Designing an antibody Fv against an HTH luxR-type domain-containing protein

The target, from Pseudomonadota: METITRGKWTGHLGMLLAPRELEALLWVAQDLTTKEIARLMEVSPGTVANGIERVIHKLKAKRRMDAVMKAWDQKIISPLALPLPALSPCML

The starting heavy and light chains, each numbered sequentially: VH: QVQLQQPGAELVKPGASVKMSCKASGYTFKVRIMTWVKQRPGQGLEWIGDIFRRIGEINYNEKFKSKATLTVDTSSSTAYMQLRSLTSEDSAVYYCARESDEDDFFDDAMKYWGQGTSVTVSS VL: DIVLTQSPVSLAVSLGQRATISCRASESDNDETHYQLYWYQQKPGQAPKLLIYRVSNLASGIPARFSGSGSRTDFTLTIHPVEADDVATYYCQQDGVYSLTFGGGTKLEIK

This is the structural model for those sequences.
Amino acid sequence: METITRGKWTGHLGMLLAPRELEALLWVAQDLTTKEIARLMEVSPGTVANGIERVIHKLKAKRRMDAVMKAWDQKIISPLALPLPALSPCML
Amino acid sequence: QVQLQQPGAELVKPGASVKMSCKASGYTFKVRIMTWVKQRPGQGLEWIGDIFRRIGEINYNEKFKSKATLTVDTSSSTAYMQLRSLTSEDSAVYYCARESDEDDFFDDAMKYWGQGTSVTVSS
Amino acid sequence: DIVLTQSPVSLAVSLGQRATISCRASESDNDETHYQLYWYQQKPGQAPKLLIYRVSNLASGIPARFSGSGSRTDFTLTIHPVEADDVATYYCQQDGVYSLTFGGGTKLEIK
Repeated sequence: METITRGKWTGHLGMLLAPRELEALLWVAQDLTTKEIARLMEVSPGTVANGIERVIHKLKAKRRMDAVMKAWDQKIISPLALPLPALSPCML
Repeated sequence: QVQLQQPGAELVKPGASVKMSCKASGYTFKVRIMTWVKQRPGQGLEWIGDIFRRIGEINYNEKFKSKATLTVDTSSSTAYMQLRSLTSEDSAVYYCARESDEDDFFDDAMKYWGQGTSVTVSS
Repeated sequence: DIVLTQSPVSLAVSLGQRATISCRASESDNDETHYQLYWYQQKPGQAPKLLIYRVSNLASGIPARFSGSGSRTDFTLTIHPVEADDVATYYCQQDGVYSLTFGGGTKLEIK
């Protein structure tokens, strides 16, 4: 399955979200503003806002951060890596 | 909330430079865009430039590229603007402004403003 | 760059009446559904204060007698009813990726 990565998040292409929608959501997950996302994607702020609105609608979310949580829950996006403490399963 | 502290006034001679500060204080966890705005006496607001700290970029209004230099000191939460080669046209109030910390849907508005630094260029 | 033209340059309105301030953009910065247009109030000797964000959304702590509307290139700030505390200059602002522009301002006075 093809993926894209932006900063600390990875997204899966070919699922519910279009490629630009997925990219915008990966930046939303990092709490970037519409202006910052627009600059990084080289599009207008209105284009970003429309894309995020479609994401919210497709995921049946209330707000952009709720959309992040729902996309993560559906495995459309995930954090790039989560550090885990070293565990000794043989000792349990 | 966030408060932006600016020095109140600067009296400077023509041809000199001035460097003014904008210190952020108060409760905030977020790094946001910092914007600088000029206002001459009795005139409107004019965008100078902004610092996109999260993406490492500085944008200038073309009119101010040769006049202003924007910097930031992250350790002290202080933004700076230096104006060079001062003339009477540079006599103005200079504001810093910052976007909201609130998680508002699509809200990129400049919510927090400093009280401005009044620069007077006189012989 | 997007040029914002405000009209009128100044107006005088009786207490309790409606004030209407226009802002026209030289081109649309956004697509049809989302506009990055803002309104600010500035009283003499004070910093600007955010009133309206994204055309029509009231900023926190702003009285409901302020409202914004418009689409494409034509936007309006409405104050109804006008109160003595509303004596100020009002600015519109467009937020773009590469530039940020303000309107020329509209001064409101009480008649």

All structures and binding effects described here are computed predictions, not measurements.

Mutant 1 carries light p.Asp31Asn (CDR-L1) and p.Gly96Ser (CDR-L3). Asp31 packs against and hydrogen-bonds to target Asn50, while Gly96 grazes target Pro45. Computed binding is essentially unchanged, and the starting design remains the parent sequence. Neither new residue holds a steady contact, but heavy Asp103 and Phe105 reach target Met65 and Glu53, respectively, perhaps compensating.

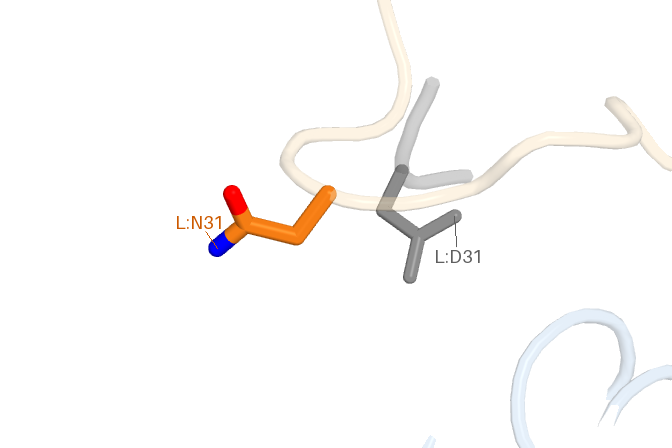
Light p.Asp31Asn, old binder overlaid on the new pose, with old side chains gray and new ones orange; target residues, blue in these close-ups, are too distant to appear here. These views use one predicted model apiece and draw its polar contacts as dashes; only those that persist from model to model count as bonds in the text.

Mutant 2 combines heavy p.Asp50Leu (CDR-H2) with light p.Gly96Asp. The old residues only brush target Lys35 and Pro45, respectively. The predicted effect is negative. No reliable pose emerges, so contacts cannot explain the result, although removing an acid near a lysine may be costly.

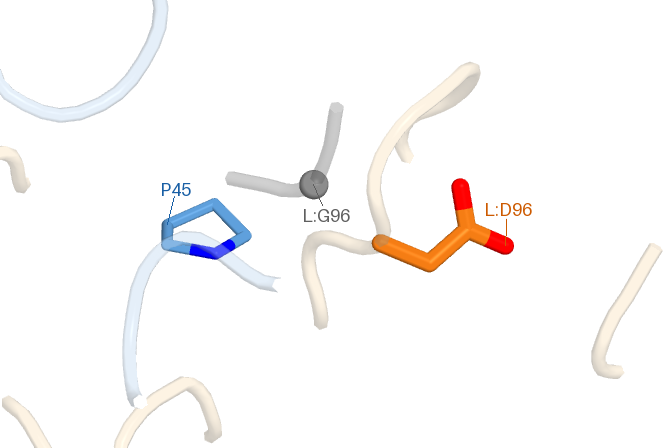
Light p.Gly96Asp beside target Pro45.

Mutant 3 makes two CDR-H3 swaps, heavy p.Phe105Tyr and p.Asp108Gly. Phe105 rests against target Ile56, and Asp108 against target Lys35. It ranks about level with the parent sequence, which is retained. Neither replacement contacts the target consistently, suggesting that the original contacts contribute little in this setting.

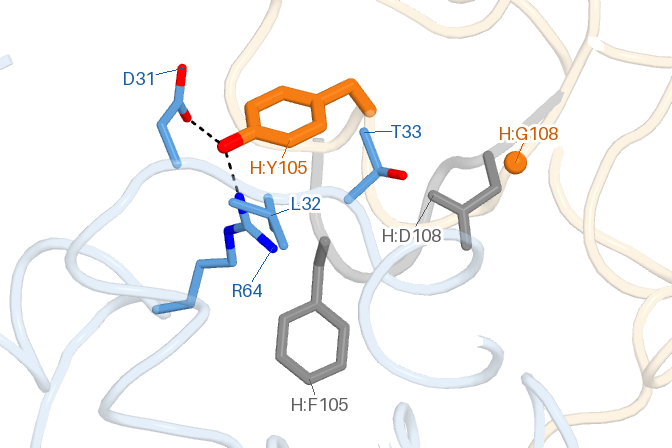
Heavy p.Phe105Tyr and p.Asp108Gly with target Asp31, Leu32, Thr33 and Arg64, old binder overlaid on the new pose.

Mutant 4 pairs heavy p.Phe52Glu (CDR-H2) with light p.His34Leu (CDR-L1). Phe52 lies against target Lys35 and Glu36. His34 packs along the target helix bearing Ala49, Asn50 and Glu53, hydrogen-bonding to the last two. Computed binding goes down sharply, and the pose becomes uncertain. Glutamate would bring a like charge near Glu36, and leucine has no hydrogen-bonding side chain, so either swap could be responsible.

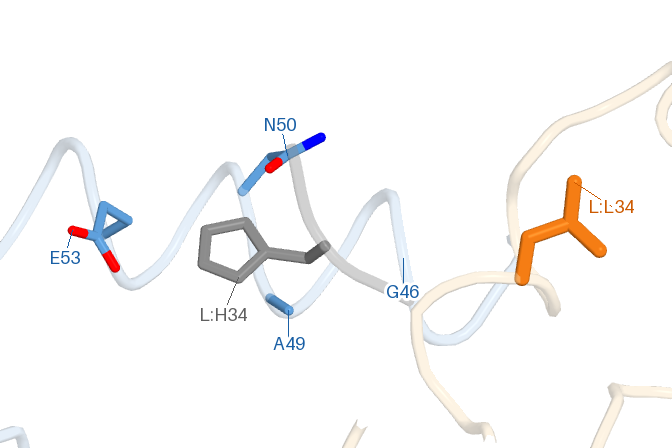
Light p.His34Leu overlaid on the earlier pose, with target Gly46, Ala49, Asn50 and Glu53.

Mutant 5 introduces heavy p.Ile33Ala (CDR-H1) and p.Glu102Gly (CDR-H3). Ile33 touches target Lys35 and Glu36, whereas Glu102 has no steady partner. The modelled interaction gets stronger, and this becomes the parent sequence. Neither small residue makes a lasting contact, but heavy Arg54 gains a salt bridge to target Glu36, and heavy Ile55 and Glu99 pack against Glu36 and Lys35, respectively. Heavy Asp103 also leaves the similarly charged target Asp31. Trimming side chains may let neighbours settle better, though the two swaps cannot be separated.

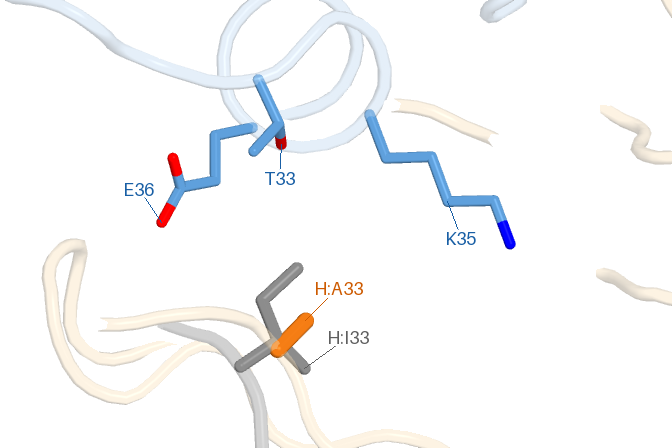
Heavy p.Ile33Ala with target Thr33, Lys35 and Glu36.

Mutant 6 has heavy p.Arg54Trp (CDR-H2) and light p.Tyr98Arg (CDR-L3). Besides bridging to target Glu36, Arg54 hydrogen-bonds to the backbone of target Asp31, while Tyr98 leans on target Arg39. This mutant ranks worse. Trp54 finds no stable contact, and Arg98 only skims target Arg39 and Glu42. Heavy Arg32 takes over the bonds to Asp31 and Glu36, apparently without making up for the swaps.

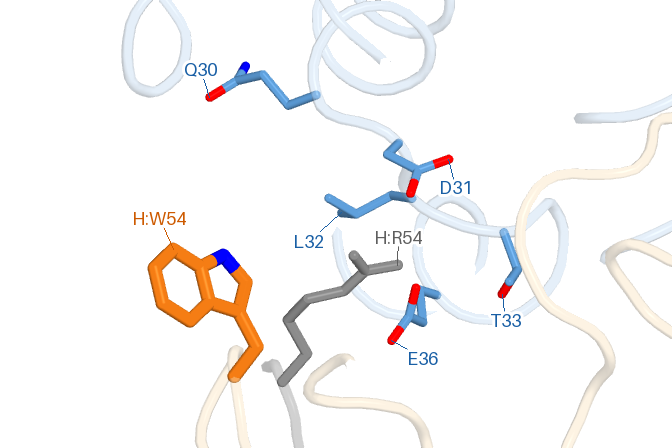
Heavy p.Arg54Trp with target Gln30, Asp31, Leu32, Thr33 and Glu36.

Mutant 7 carries heavy p.Phe52Tyr and light p.Arg54Lys (CDR-L2). Phe52 now covers target Lys35, Glu36 and Arg39, and light Arg54 forms a salt bridge with target Glu53. Predicted binding is inferior by the score. Tyr52 keeps the same packing partners, while Lys54 loses the bridge. Lysine's shorter reach is a plausible cause, but a cost from tyrosine's hydroxyl is not excluded.

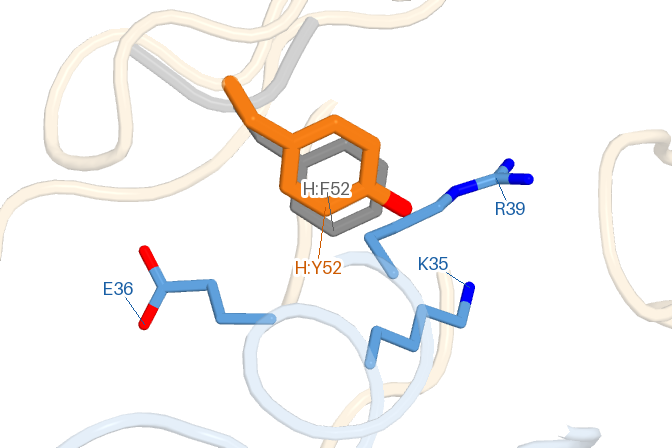
Heavy p.Phe52Tyr with target Lys35, Glu36 and Arg39.

Mutant 8 combines heavy p.Arg54Phe with light p.Val97Thr (CDR-L3). Arg54 bonds to target Asp31 and Glu36, and Val97 sits against the target loop residues Val43 and Ser44. Computed binding goes down. Phe54 packs against target Trp27 and Leu32 and makes a backbone hydrogen bond to Glu36, while Thr97 merely grazes target Pro45. The new packing seems not to repay the lost charge pair and valine contacts.

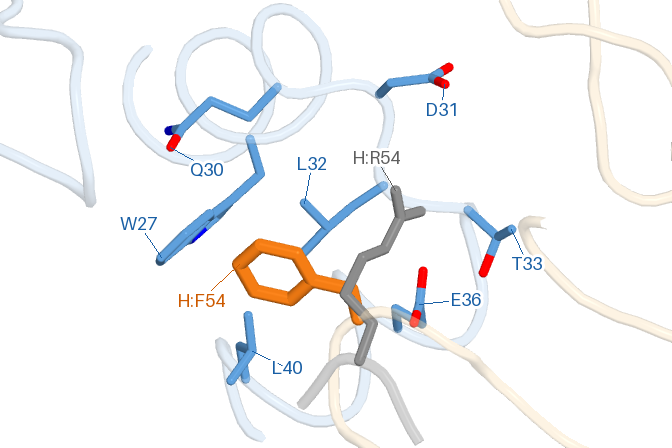
Heavy p.Arg54Phe with target Trp27, Gln30, Asp31, Leu32, Thr33, Glu36 and Leu40.

Mutant 9 makes light p.Glu32Gly (CDR-L1) and p.Tyr98Asn. Glu32 hydrogen-bonds to target Asn50, and Tyr98 contacts target Arg39. The predicted effect is positive, so both swaps enter the parent sequence. The new residues make only glancing contacts. However, light Asp29 gains a backbone hydrogen bond to target Ser44, and light Asn30 packs against target Gly46 and bonds to Asn50. Glycine may let CDR-L1 fit the helix better, although Asn98 could also contribute.

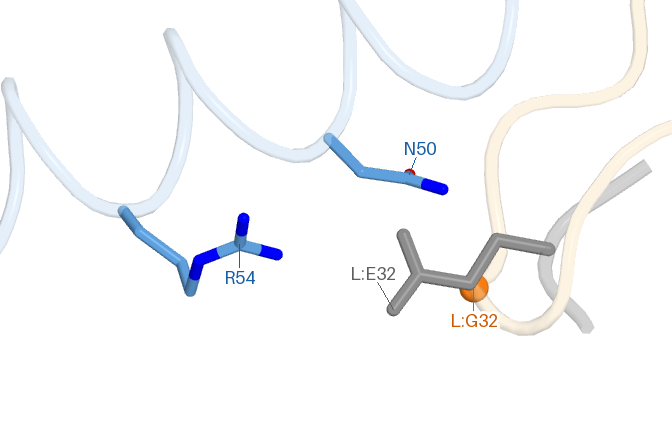
Light p.Glu32Gly with target Asn50 and Arg54.

Mutant 10 pairs heavy p.Asp103Ser (CDR-H3) with light p.Thr33Ser (CDR-L1). Asp103 has no steady contact, and Thr33 makes a backbone hydrogen bond to target Asn50. The modelled interaction gets weaker. Ser33 still bonds to Asn50 and Ser103 remains unengaged. Heavy Ile55 loses target Leu32, but the contacts offer no clear explanation.

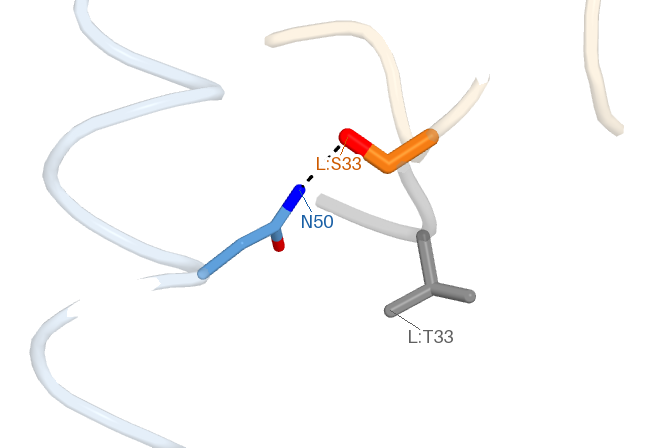
Light p.Thr33Ser with target Asn50, old binder overlaid on the new pose.

Mutant 11 changes CDR-H2 with heavy p.Phe52Arg and p.Asn59Asp. Phe52 spans target Lys35, Glu36 and Arg39, and Asn59 also touches Arg39. The result ranks worse. Arg52 forms a salt bridge with Glu36 and Asp59 with Arg39, but Arg52 also lies near the positive Lys35 and Arg39, and the pose shifts. A neutral ring probably suits these alternating charges better than either charge does.

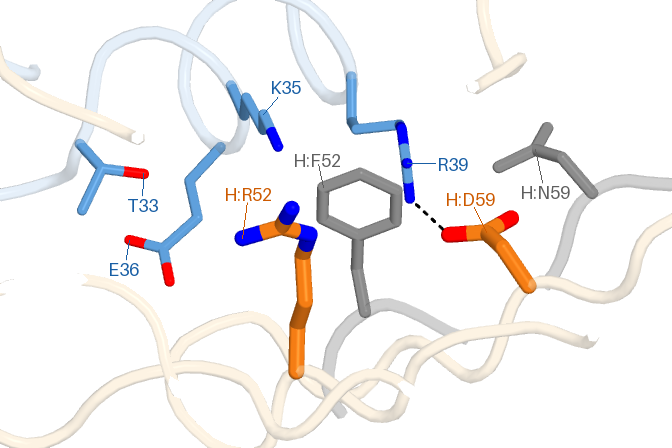
Heavy p.Phe52Arg and p.Asn59Asp with target Thr33, Lys35, Glu36 and Arg39.

Mutant 12 introduces heavy p.Ile55Phe (CDR-H2) and p.Asp108Trp. Ile55 nestles against target Leu32, Glu36 and Leu40, while Asp108 packs against target Lys35 and makes a backbone hydrogen bond with it. Predicted binding is far inferior, and no dependable pose is found. Crowding by either ring is plausible. Since glycine at 108 was tolerated in mutant 3, added bulk seems likelier to matter there than the missing acid.

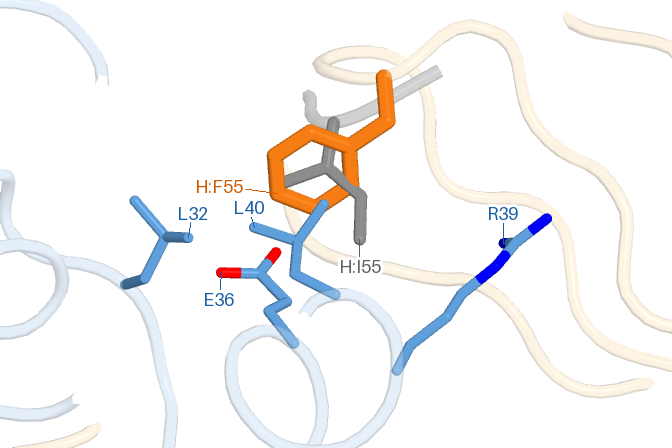
Heavy p.Ile55Phe with target Leu32, Glu36, Arg39 and Leu40.

Mutant 13 has heavy p.Asn59Glu and light p.Gly32Ser. Asn59 rests on target Arg39, and Gly32 just brushes target Asn50. Computed binding falls. Ser32 gains packing with target Gly46 and a hydrogen bond to Asn50, but Glu59 makes no steady contact, and heavy Asp50 loses its salt bridge to Arg39. Another acid may disturb the arrangement around that arginine, or serine may constrain CDR-L1.

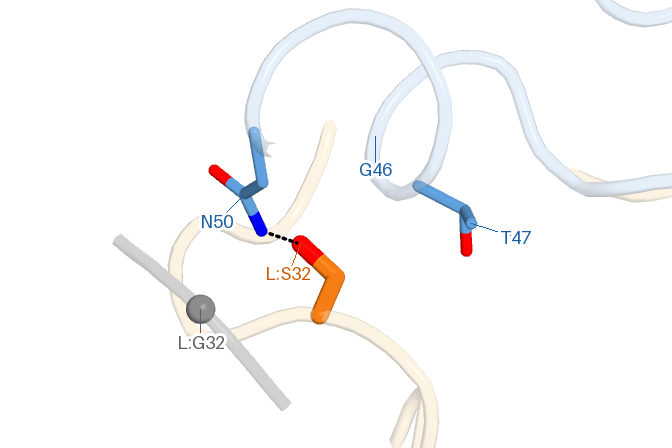
Light p.Gly32Ser with target Gly46, Thr47 and Asn50.

Mutant 14 combines heavy p.Arg54Leu and p.Phe105Asp. Arg54 bonds to target Asp31 and Glu36 and packs against Leu32, while Phe105 now touches target Ala49. The predicted effect is negative. Leu54 keeps only a faint contact with Leu32, whereas Asp105 reaches target Arg63 and Arg64 and hydrogen-bonds to the latter's backbone. As in mutants 6 and 8, losing heavy Arg54 is a likely cost.

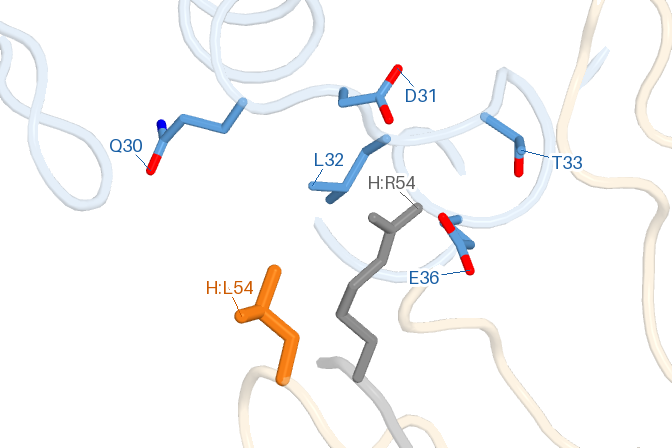
Heavy p.Arg54Leu with target Gln30, Asp31, Leu32, Thr33 and Glu36.

Mutant 15 alters CDR-L1 with light p.Asn30Leu and p.His34Gln. Asn30 contacts target Gly46 and Asn50, and His34 engages target Ala49, Asn50 and Glu53. The modelled interaction weakens. Leu30 disengages, and Gln34 only skims Gly46. Light Asp31 picks up target Thr47, but this apparently cannot replace the hydrogen bonds along the helix.

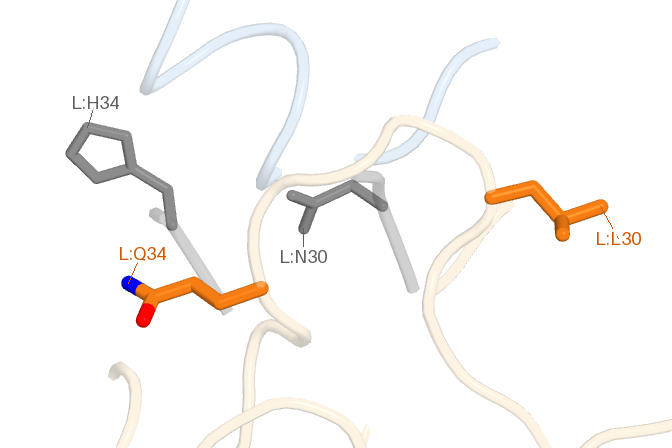
Light p.His34Gln and p.Asn30Leu, old binder overlaid on the new pose, with no target residue near enough to draw.

Mutant 16 pairs heavy p.Phe105Asp with light p.Leu100Glu (CDR-L3). Phe105 touches target Ala49, and Leu100 has no steady contact. Computed binding goes up, and both swaps are kept. Asp105 again reaches target Arg63 and Arg64, now with a salt bridge to Arg63, and Glu100 forms one with target Lys35. Heavy Phe106 comes to rest against target Ala49 and Ile52. Matching acids to these basic residues probably helps. Because Asp105 also appears in mutant 14, the different outcome likely reflects keeping heavy Arg54, adding Glu100, or both.

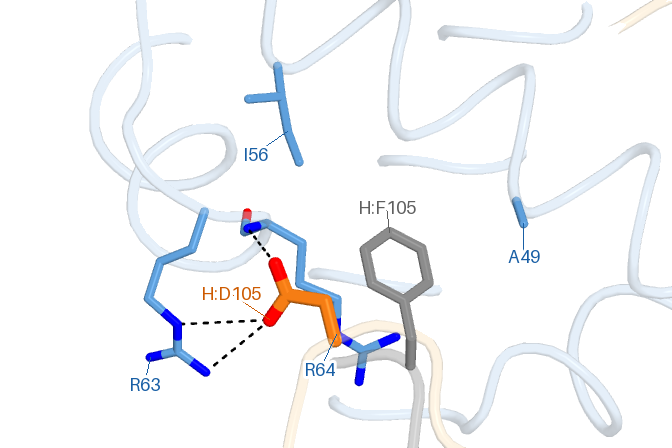
Heavy p.Phe105Asp with target Ala49, Ile56, Arg63 and Arg64.

Mutant 16 is the best design overall, carrying heavy p.Ile33Ala, p.Glu102Gly and p.Phe105Asp with light p.Glu32Gly, p.Tyr98Asn and p.Leu100Glu. Its predicted binding ranks far better than that of the starting design, and its modelled interface is moderately confident.

The final sequence: VH: QVQLQQPGAELVKPGASVKMSCKASGYTFKVRAMTWVKQRPGQGLEWIGDIFRRIGEINYNEKFKSKATLTVDTSSSTAYMQLRSLTSEDSAVYYCARESDGDDDFDDAMKYWGQGTSVTVSS VL: DIVLTQSPVSLAVSLGQRATISCRASESDNDGTHYQLYWYQQKPGQAPKLLIYRVSNLASGIPARFSGSGSRTDFTLTIHPVEADDVATYYCQQDGVNSETFGGGTKLEIK

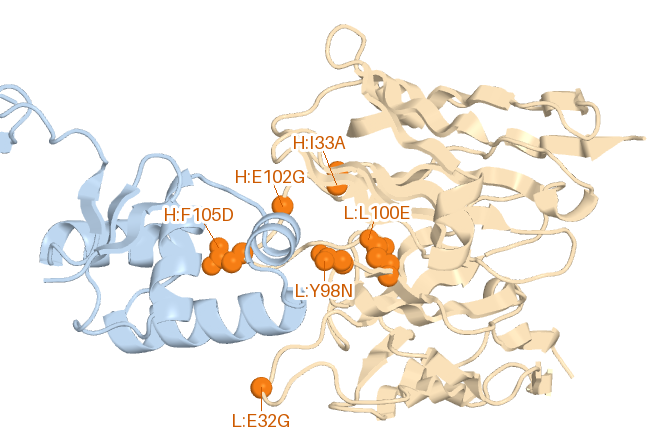
The final complex, with the target pale blue, the binder pale orange and side chains that differ from the start as orange spheres.

For this target, the predictions favor acids placed against its basic residues: heavy Glu99 with light Asp95 and Glu100 at Lys35, heavy Asp50 at Arg39, and heavy Asp105 at Arg63. They favor arginine at heavy 54 for target Asp31 and Glu36, a neutral phenylalanine at heavy 52 across target Lys35, Glu36 and Arg39, and isoleucine at heavy 55 beside target Leu40. Target Asn50 and Glu53 suit hydrogen-bonding partners such as light Asn30 and His34, and small residues at heavy 33, heavy 102 and light 32 may help the loops fit. Since every swap was tested in a pair, these preferences remain inferences. On the same basis, the predictions argue against hydrophobic replacements for heavy Arg54, charges at heavy 52, acids at heavy 59, large rings at heavy 55 or 108, and giving up light His34.